# Fitting a nanobody to a bacterial HEPN protein

The target is a bacterial HEPN domain-containing protein: MSPHTYQQWLAVAKQRASDAEAISKHQPQSVGSVYLAGYAIECSLKALLHRQGRPFPQHGNEGHNLKGLWEASGFRLCDLQDTKGIQTFFLQEWNTAWRYETTIPSNPGLAIADLMQGAKLLTGKIQTAVRRRPKRR

The starting binder is a 117-residue nanobody: QVQLQESGGGLVQPGGSLRLSCAASGFTFSDYFMRWYRQAPGEEREFVAFISPSGSSTNYADSVKGRFTISRDNGKNTLYLQMNSLKPEDTAVYFCVAPAGGNGYSWGQGTQVTVSS

Predicted structure:
Amino acid sequence: MSPHTYQQWLAVAKQRASDAEAISKHQPQSVGSVYLAGYAIECSLKALLHRQGRPFPQHGNEGHNLKGLWEASGFRLCDLQDTKGIQTFFLQEWNTAWRYETTIPSNPGLAIADLMQGAKLLTGKIQTAVRRRPKRR
Amino acid sequence: QVQLQESGGGLVQPGGSLRLSCAASGFTFSDYFMRWYRQAPGEEREFVAFISPSGSSTNYADSVKGRFTISRDNGKNTLYLQMNSLKPEDTAVYFCVAPAGGNGYSWGQGTQVTVSS
């Protein structure tokens, strides 16, 4: 059952981030940690969109389109100071097919630990935006 | 709308060189990871090279490492592939590829490279 409130979306996001951290701690080279971190980002963006009163696809390919969710929330890629590309990589390259991978496909040399840091930076930025104003609509 | 137009393909002898270009428009090129793929007749599309938005990080398929160099000029919205020491097995249509988000990619029309004695 899909979440119905922005608080429920945010709770899912935080749980996925915690799950990703646990995997990363014990299996530092695991794609699984980065795969789950992508869902932490997705659910954080859905929490924000819900709080903004903006529609978003909850299911299917568009529901997992991090770049689409990011832009729909009012963010731009140029708003990230992301010289290493560790945040941008999630927005542009993360997808659900990673559930079938043992390595990140065609990775331009970004370490798993750096990608985990990128996910923390992204979720932090998004969740700060979730908290800034109560949604009335 | 994303537009990608490859150029620079042609016929070249083994051991020769070619430089492919991809003109990009319809998006903020400098914000995007970019790729080259290739497809030989009867084969699946094959990853060739990957470059980060700033150009600071690159990766290559093992079959082309040391021979091919991916680069970009963000001021000209252009992606490049310098191909040196070309072999007959490099014969393929080469595609410029941009991420479209989710599970999707935007593909150029491709440029033919033929390596033949």
């Amino acid at each position: 059952m899909s979440p119905h409130t922005y608080q429920q979306w945010l709770a899912v996001a935080k749980q996925r981030a915690s799950d990703a951290e646990a995997i990363s701690k014990h299996q530092p080279q695991s794609v699984g940690s980065v795969y789950l971190a992508g869902y932490a980002i997705e659910c954080s963006l859905k929490a924000l969109l819900h709080r903004q009163g903006r529609p978003f696809p909850q299911h299917g390919n568009e529901g997992h389109n991090l770049k689409g969710l990011w832009e729909a929330s009012g963010f731009r890629l140029c708003d990230l100071q992301d010289t290493k590309g560790i945040q941008t990589f999630f927005l542009q390259e993360w997808n659900t097919a990673w559930r079938y991978e043992t390595t990140i496909p065609s990775n331009p040399g970004l370490a798993i630990a750096d990608l985990m840091q990128g996910a923390k930076l992204l979720t932090g930025k998004i969740q700060t935006a979730v908290r800034r104003r109560p949604k009335r609509r | 709308q994303v537009q990608l137009q490859e150029s620079g393909g042609g016929l070249v002898q083994p051991g020769g060189s070619l430089r492919l270009s991809c003109a990009a428009s319809g998006f903020t090129f400098s914000d995007y990871f970019m790729r080259w793929y290739r497809q030989a007749p009867g084969e699946e599309r094959e990853f060739v090279a990957f470059i980060s938005p700033s150009g600071s990080s690159t990766n290559y398929a093992d079959s082309v490492k040391g021979r091919f160099t991916i680069s970009r000029d963000n001021g000209k919205n252009t992606l490049y592939l310098q191909m040196n020491s070309l072999k007959p097995e490099d014969t393929a249509v080469y595609f410029c590829v941009a991420p479209a988000g989710g599970n999707g990619y935007s593909w150029g029309q491709g440029t033919q490279v033929t390596v033949s004695s």

The site combines a helical patch of the target, including Leu77, Thr88, Phe89, Gln92 and Glu93, with a loop carrying Ser106, Asn107, Pro108 and Leu110. The nanobody meets it mainly through its binding loops, CDR1, CDR2 and CDR3. Residues are numbered sequentially along each chain, not by an antibody scheme.

All structures and binding outcomes here are computational estimates, and none has been measured.

## 1. N59M and G102S

In CDR2, Asn59 hydrogen-bonds to the backbone of target Asn107 and rests against that residue and Pro108. In CDR3, Gly102 only grazes target Asn65. The N59M/G102S variant shows far poorer predicted binding than the starting design.

No reliable pose emerges, so there are no new contacts to inspect, and the effects of the two mutations cannot be separated. Both are dropped.

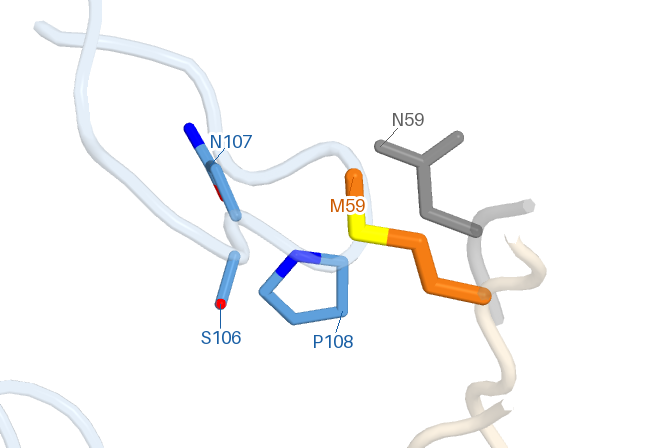
N59M beside target Ser106, Asn107 and Pro108, with the old side chain gray, the new one orange and target residues blue. Only one of the repeated predictions is pictured each time, with dashes for its possible hydrogen bonds; a bond that most other predictions lack is treated as absent in the text.

## 2. F33L

Phe33 in CDR1 nestles among target Gly85, Thr88, Phe89, Pro108 and Leu110, while its backbone hydrogen-bonds to Gln92. With F33L, the complex is predicted to form much less readily.

The variant cannot be placed on the target with confidence. Leucine is hydrophobic too, but probably lacks the size and flat face to fill this space. The starting design stays.

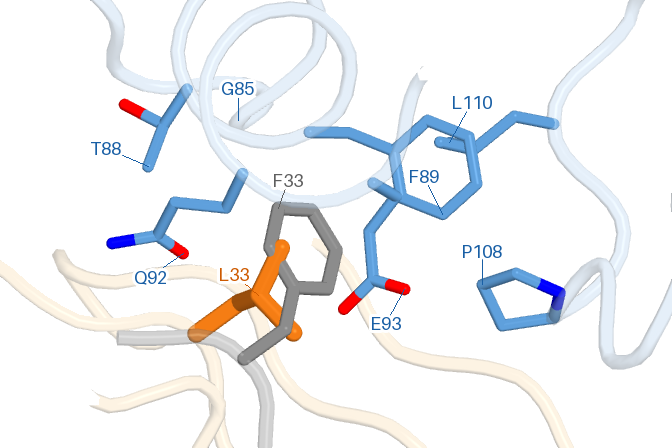
F33L among target residues including Thr88, Phe89, Pro108 and Leu110.

## 3. N103G

Asn103 in CDR3 leans on target Asn95. With N103G, the binder is predicted to outperform the starting design by a wide margin.

Gly103 merely brushes target Trp94 and Asn95, so added contact does not explain the gain. Removing the side chain may relieve crowding, or let CDR3 bend in a way other residues resist. This becomes the best design so far.

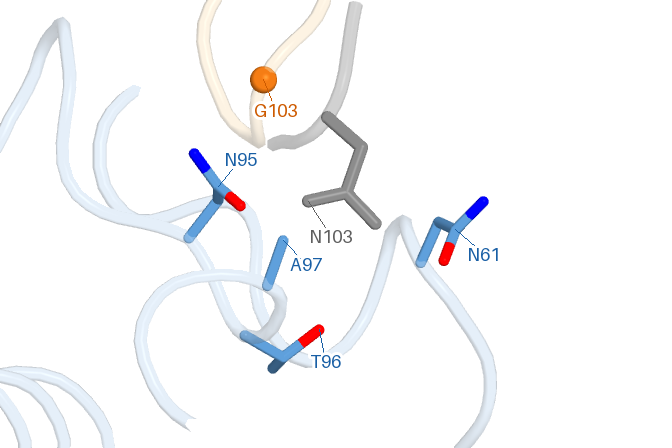
N103G near target Asn61, Asn95, Thr96 and Ala97.

## 4. D31K and Y105K

Asp31 in CDR1 touches target Leu77 and hydrogen-bonds through its backbone to Gln92. Tyr105 in CDR3 hardly reaches target Glu93. The D31K/Y105K variant shows better predicted binding than the best design so far.

Lys31 keeps the old contacts, reaches target Cys78 and hydrogen-bonds to the Leu80 backbone. Binder Lys105 has no consistent partner, and binder Asn59 slips off target Pro108. The longer reach at position 31 is a plausible benefit, but either mutation could be responsible. Both are carried forward.

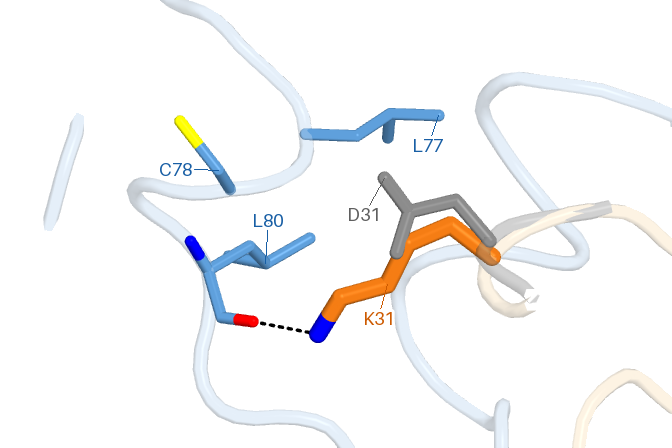
D31K beside target Leu77, Cys78 and Leu80.

## 5. T58F

Thr58 in CDR2 shares a backbone-to-backbone hydrogen bond with target Pro108. After T58F, the complex is expected to form about as readily as before.

Phe58 keeps that bond, and neighboring Asn59 regains contact with target Pro108. A residue that interacts through its backbone can plausibly tolerate a very different side chain. Threonine stays.

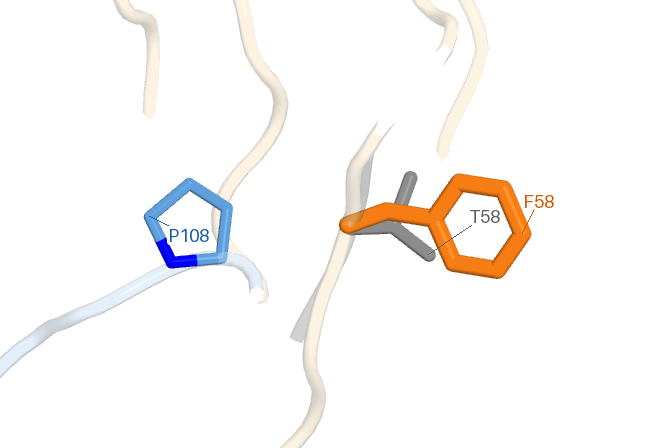
T58F next to target Pro108.

## 6. F33L

The binder now carries N103G, D31K and Y105K, and its Phe33 still sits among target Gly85, Thr88, Phe89, Pro108 and Leu110. With F33L added, it is predicted to fall far short of the best design so far.

Leu33 touches target Phe89 and Glu93 and keeps the backbone bond to Gln92, but loses the ring's other partners. Binder Phe50 also parts from target Phe89, Glu93 and Ser106. New contacts from binder Tyr37, Pro53 and Ser54 apparently cannot replace a ring that spans helix and loop. Phe33 is retained.

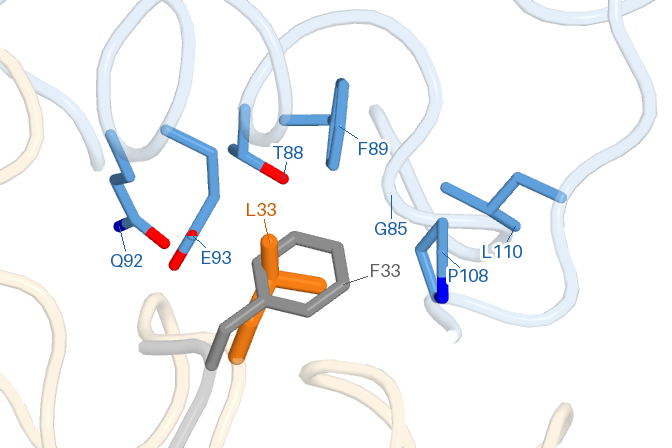
F33L with target residues including Gly85, Phe89, Glu93 and Pro108.

## 7. K31R

Binder Lys31 lies against target Leu77 and Cys78 and hydrogen-bonds to the Leu80 backbone. The K31R variant shows essentially unchanged predicted binding.

Arg31 bonds to the backbones of target Leu77 and Leu80 but gives up Cys78. Both side chains are long, positive hydrogen-bond donors, which may make them interchangeable here. Lysine stays.

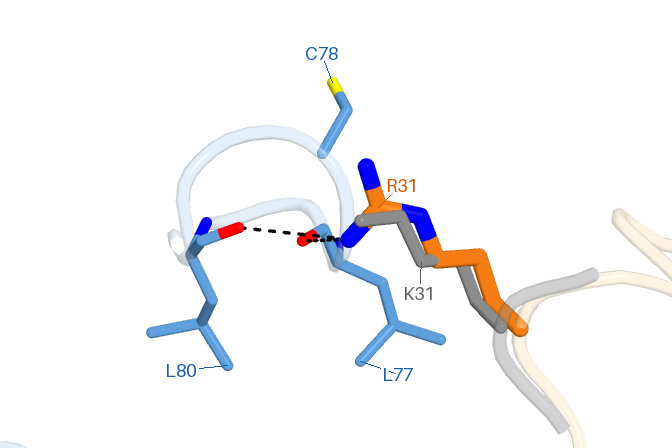
K31R alongside target Leu77, Cys78 and Leu80.

## 8. G101L and G103P

In CDR3, Gly101 skims target Asn65, Lys67, Leu91 and Gln92, while Gly103 grazes target Trp94 and Asn95. With G101L and G103P, the modelled complex forms much less readily.

There is no trustworthy pose to examine. Leucine adds bulk and proline restricts the backbone, so either could disturb a loop lying close to the target. Neither is kept.

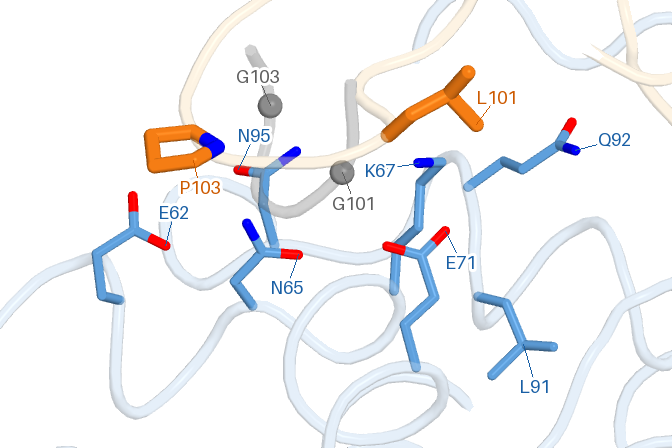
G101L and G103P laid onto the earlier design's pose, near target residues including Asn65, Lys67, Gln92 and Asn95.

## 9. F50V

Phe50 in CDR2 presses against target Phe89, Glu93, Ser106, Asn107 and Pro108. With F50V, the binder is predicted to outperform the best design so far.

Val50 touches only target Pro108, but other binder residues move in. Arg35 hydrogen-bonds to the backbone of target Ser106, Asn59 meets target Pro108, and Pro99 meets target Glu93, although Lys31 loses its bond to target Leu80. The smaller side chain seems to let the surrounding surfaces settle together, so a residue with many contacts can still be in the way. F50V is carried forward.

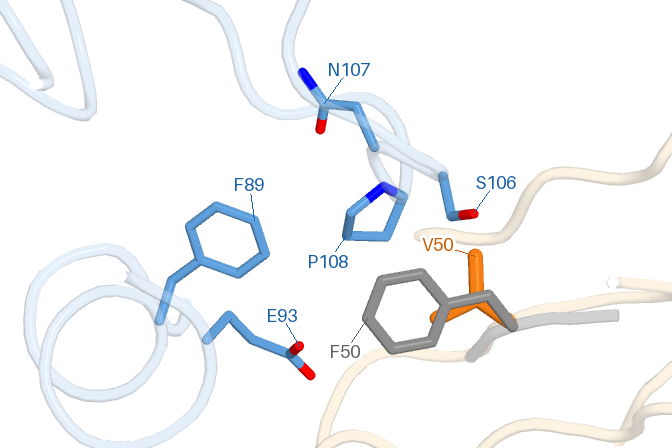
F50V facing target Phe89, Glu93, Ser106, Asn107 and Pro108.

## 10. S54N and G101A

Ser54 in CDR2 just reaches target Thr83, and binder Gly101 lies lightly against target Asn65, Lys67, Leu91 and Gln92. The S54N/G101A variant shows far poorer computed binding.

Asn54 gains a hydrogen bond to the backbone of target Thr83. Ala101 grazes only target Asn65, and binder Pro99 loses target Glu93. Even a methyl group at position 101 may displace CDR3, though S54N could also contribute. Both are dropped.

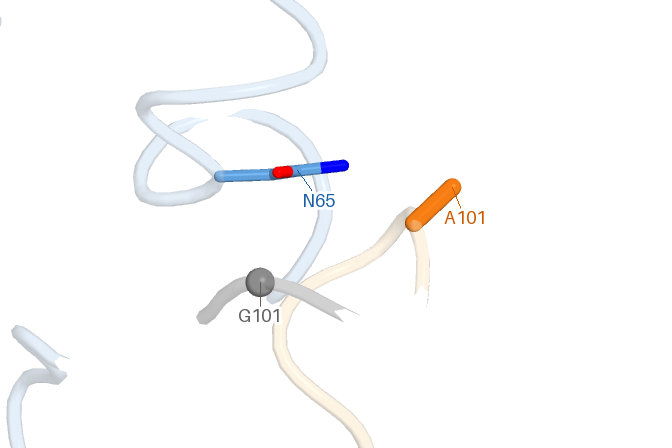
G101A near target Asn65, with the old binder laid onto the new pose.

## 11. F33N

Binder Phe33 bridges the target's helix, at Thr88 and Phe89, and its loop, at Pro108 and Leu110. After F33N, the complex is predicted to form far less readily.

Asn33 abandons those partners and hydrogen-bonds to target Glu93. Binder Lys31 and Gly101 also gain hydrogen bonds, while binder Tyr32 no longer rests against target Lys67. The added polar contacts probably cannot repay the loss of buried hydrophobic surface. Phe33 stays.

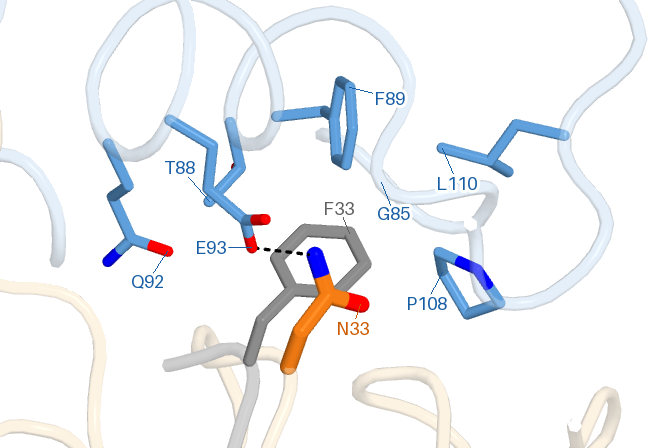
F33N amid target residues including Phe89, Gln92, Glu93 and Leu110.

## 12. N59G

Binder Asn59 hydrogen-bonds to the backbone of target Asn107 and touches Pro108. With N59G, the binder is expected to perform much like the best design so far.

Gly59 has only faint contact with either residue, suggesting that the asparagine side chain contributes little overall. The setback in variant 1 may therefore reflect methionine's bulk or G102S more than a missing hydrogen bond. The design keeps Asn59.

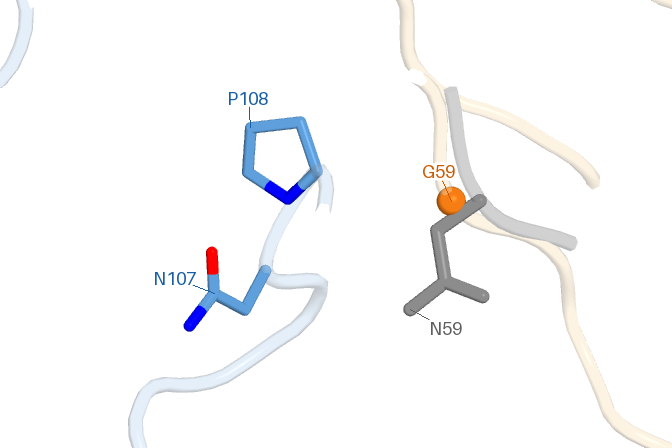
N59G beside target Asn107 and Pro108.

## 13. F33Y and G101V

Binder Phe33 fills the space around target Gly85, Phe89 and Leu110, while binder Gly101 skims the surface near target Asn65 and Gln92. The F33Y/G101V variant shows much poorer predicted binding.

No dependable pose is found. Tyrosine's hydroxyl may fit badly in a largely nonpolar space, valine may crowd CDR3, or both. Neither mutation is adopted.

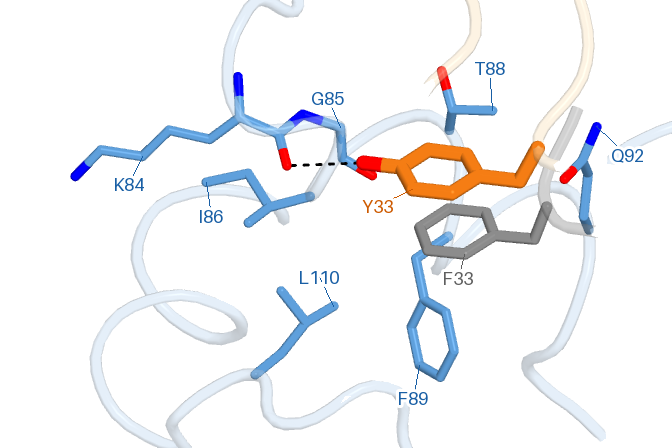
F33Y among target residues including Gly85, Thr88, Phe89 and Leu110.

## 14. S54Y and G101Q

Binder Ser54 and Gly101 make only glancing contacts, the first with target Thr83 and the second around target Asn65 and Gln92. With S54Y and G101Q, the modelled complex forms far less readily.

Tyr54 rests on target Thr83, Gln101 hydrogen-bonds to target Asn65, and binder Ser57 bonds to the backbone of target Pro108. Yet binder Pro99 loses target Glu93, as in variant 10. A displaced CDR3 is again plausible, but position 54 changes in both variants too. The pair is discarded.

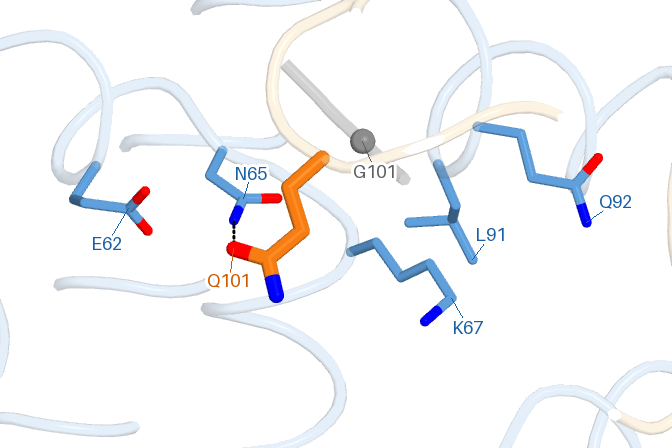
G101Q near target Glu62, Asn65, Lys67, Leu91 and Gln92.

## 15. V50L

Val50 in CDR2 contacts only target Pro108. With V50L, the binder is predicted to underperform the best design so far.

Leu50 additionally reaches target Ser106, and binder Asn59 settles against target Asn107. However, binder Phe33 loses target Leu110, binder Arg35 loses its bond to target Ser106, and binder Pro99 loses target Glu93. As with phenylalanine, extra bulk here appears to hold neighbors away from their partners. Valine stays.

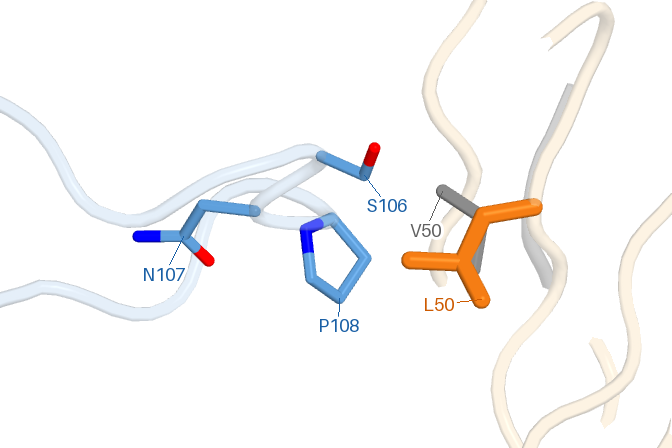
V50L against target Ser106, Asn107 and Pro108.

## What this target wants

The best design overall carries D31K, F50V, N103G and Y105K. Its interface is confidently modelled, and its predicted binding is far better than that of the starting design.

Its sequence is: QVQLQESGGGLVQPGGSLRLSCAASGFTFSKYFMRWYRQAPGEEREFVAVISPSGSSTNYADSVKGRFTISRDNGKNTLYLQMNSLKPEDTAVYFCVAPAGGGGKSWGQGTQVTVSS

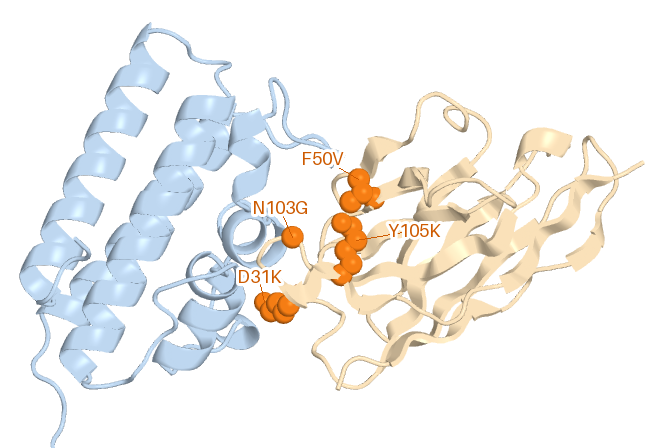
The whole final complex, with the target pale blue, the binder pale orange and side chains that differ from the start as orange spheres.

The predictions favor an interface built around binder Phe33, whose ring spans the target's helix and loop while its backbone bonds to target Gln92. Around it, binder Tyr32 covers target Lys67, Leu77 and Gln92, and binder Arg35 forms a salt bridge with target Glu93 and a hydrogen bond to the Ser106 backbone. Framework Phe47 meets target Ser106, and CDR3's Pro99 meets target Gln92 and Glu93. These supporting residues are never mutated here, so their importance is inferred from contacts alone.

Elsewhere on the binder, the predictions favor a small valine at position 50 and glycine at 103. Lysine and arginine do about equally well at 31, although the gain from D31K cannot be separated from Y105K. Positions 58 and 59 tolerate phenylalanine and glycine, respectively.

They argue against leucine or asparagine at binder position 33 and against more bulk at 50. Gly101 looks safest left alone, since every variant replacing it fares far worse, though always alongside another mutation. On this surface, predicted binding seems to benefit more from leaving room for a close fit than from collecting extra hydrogen bonds.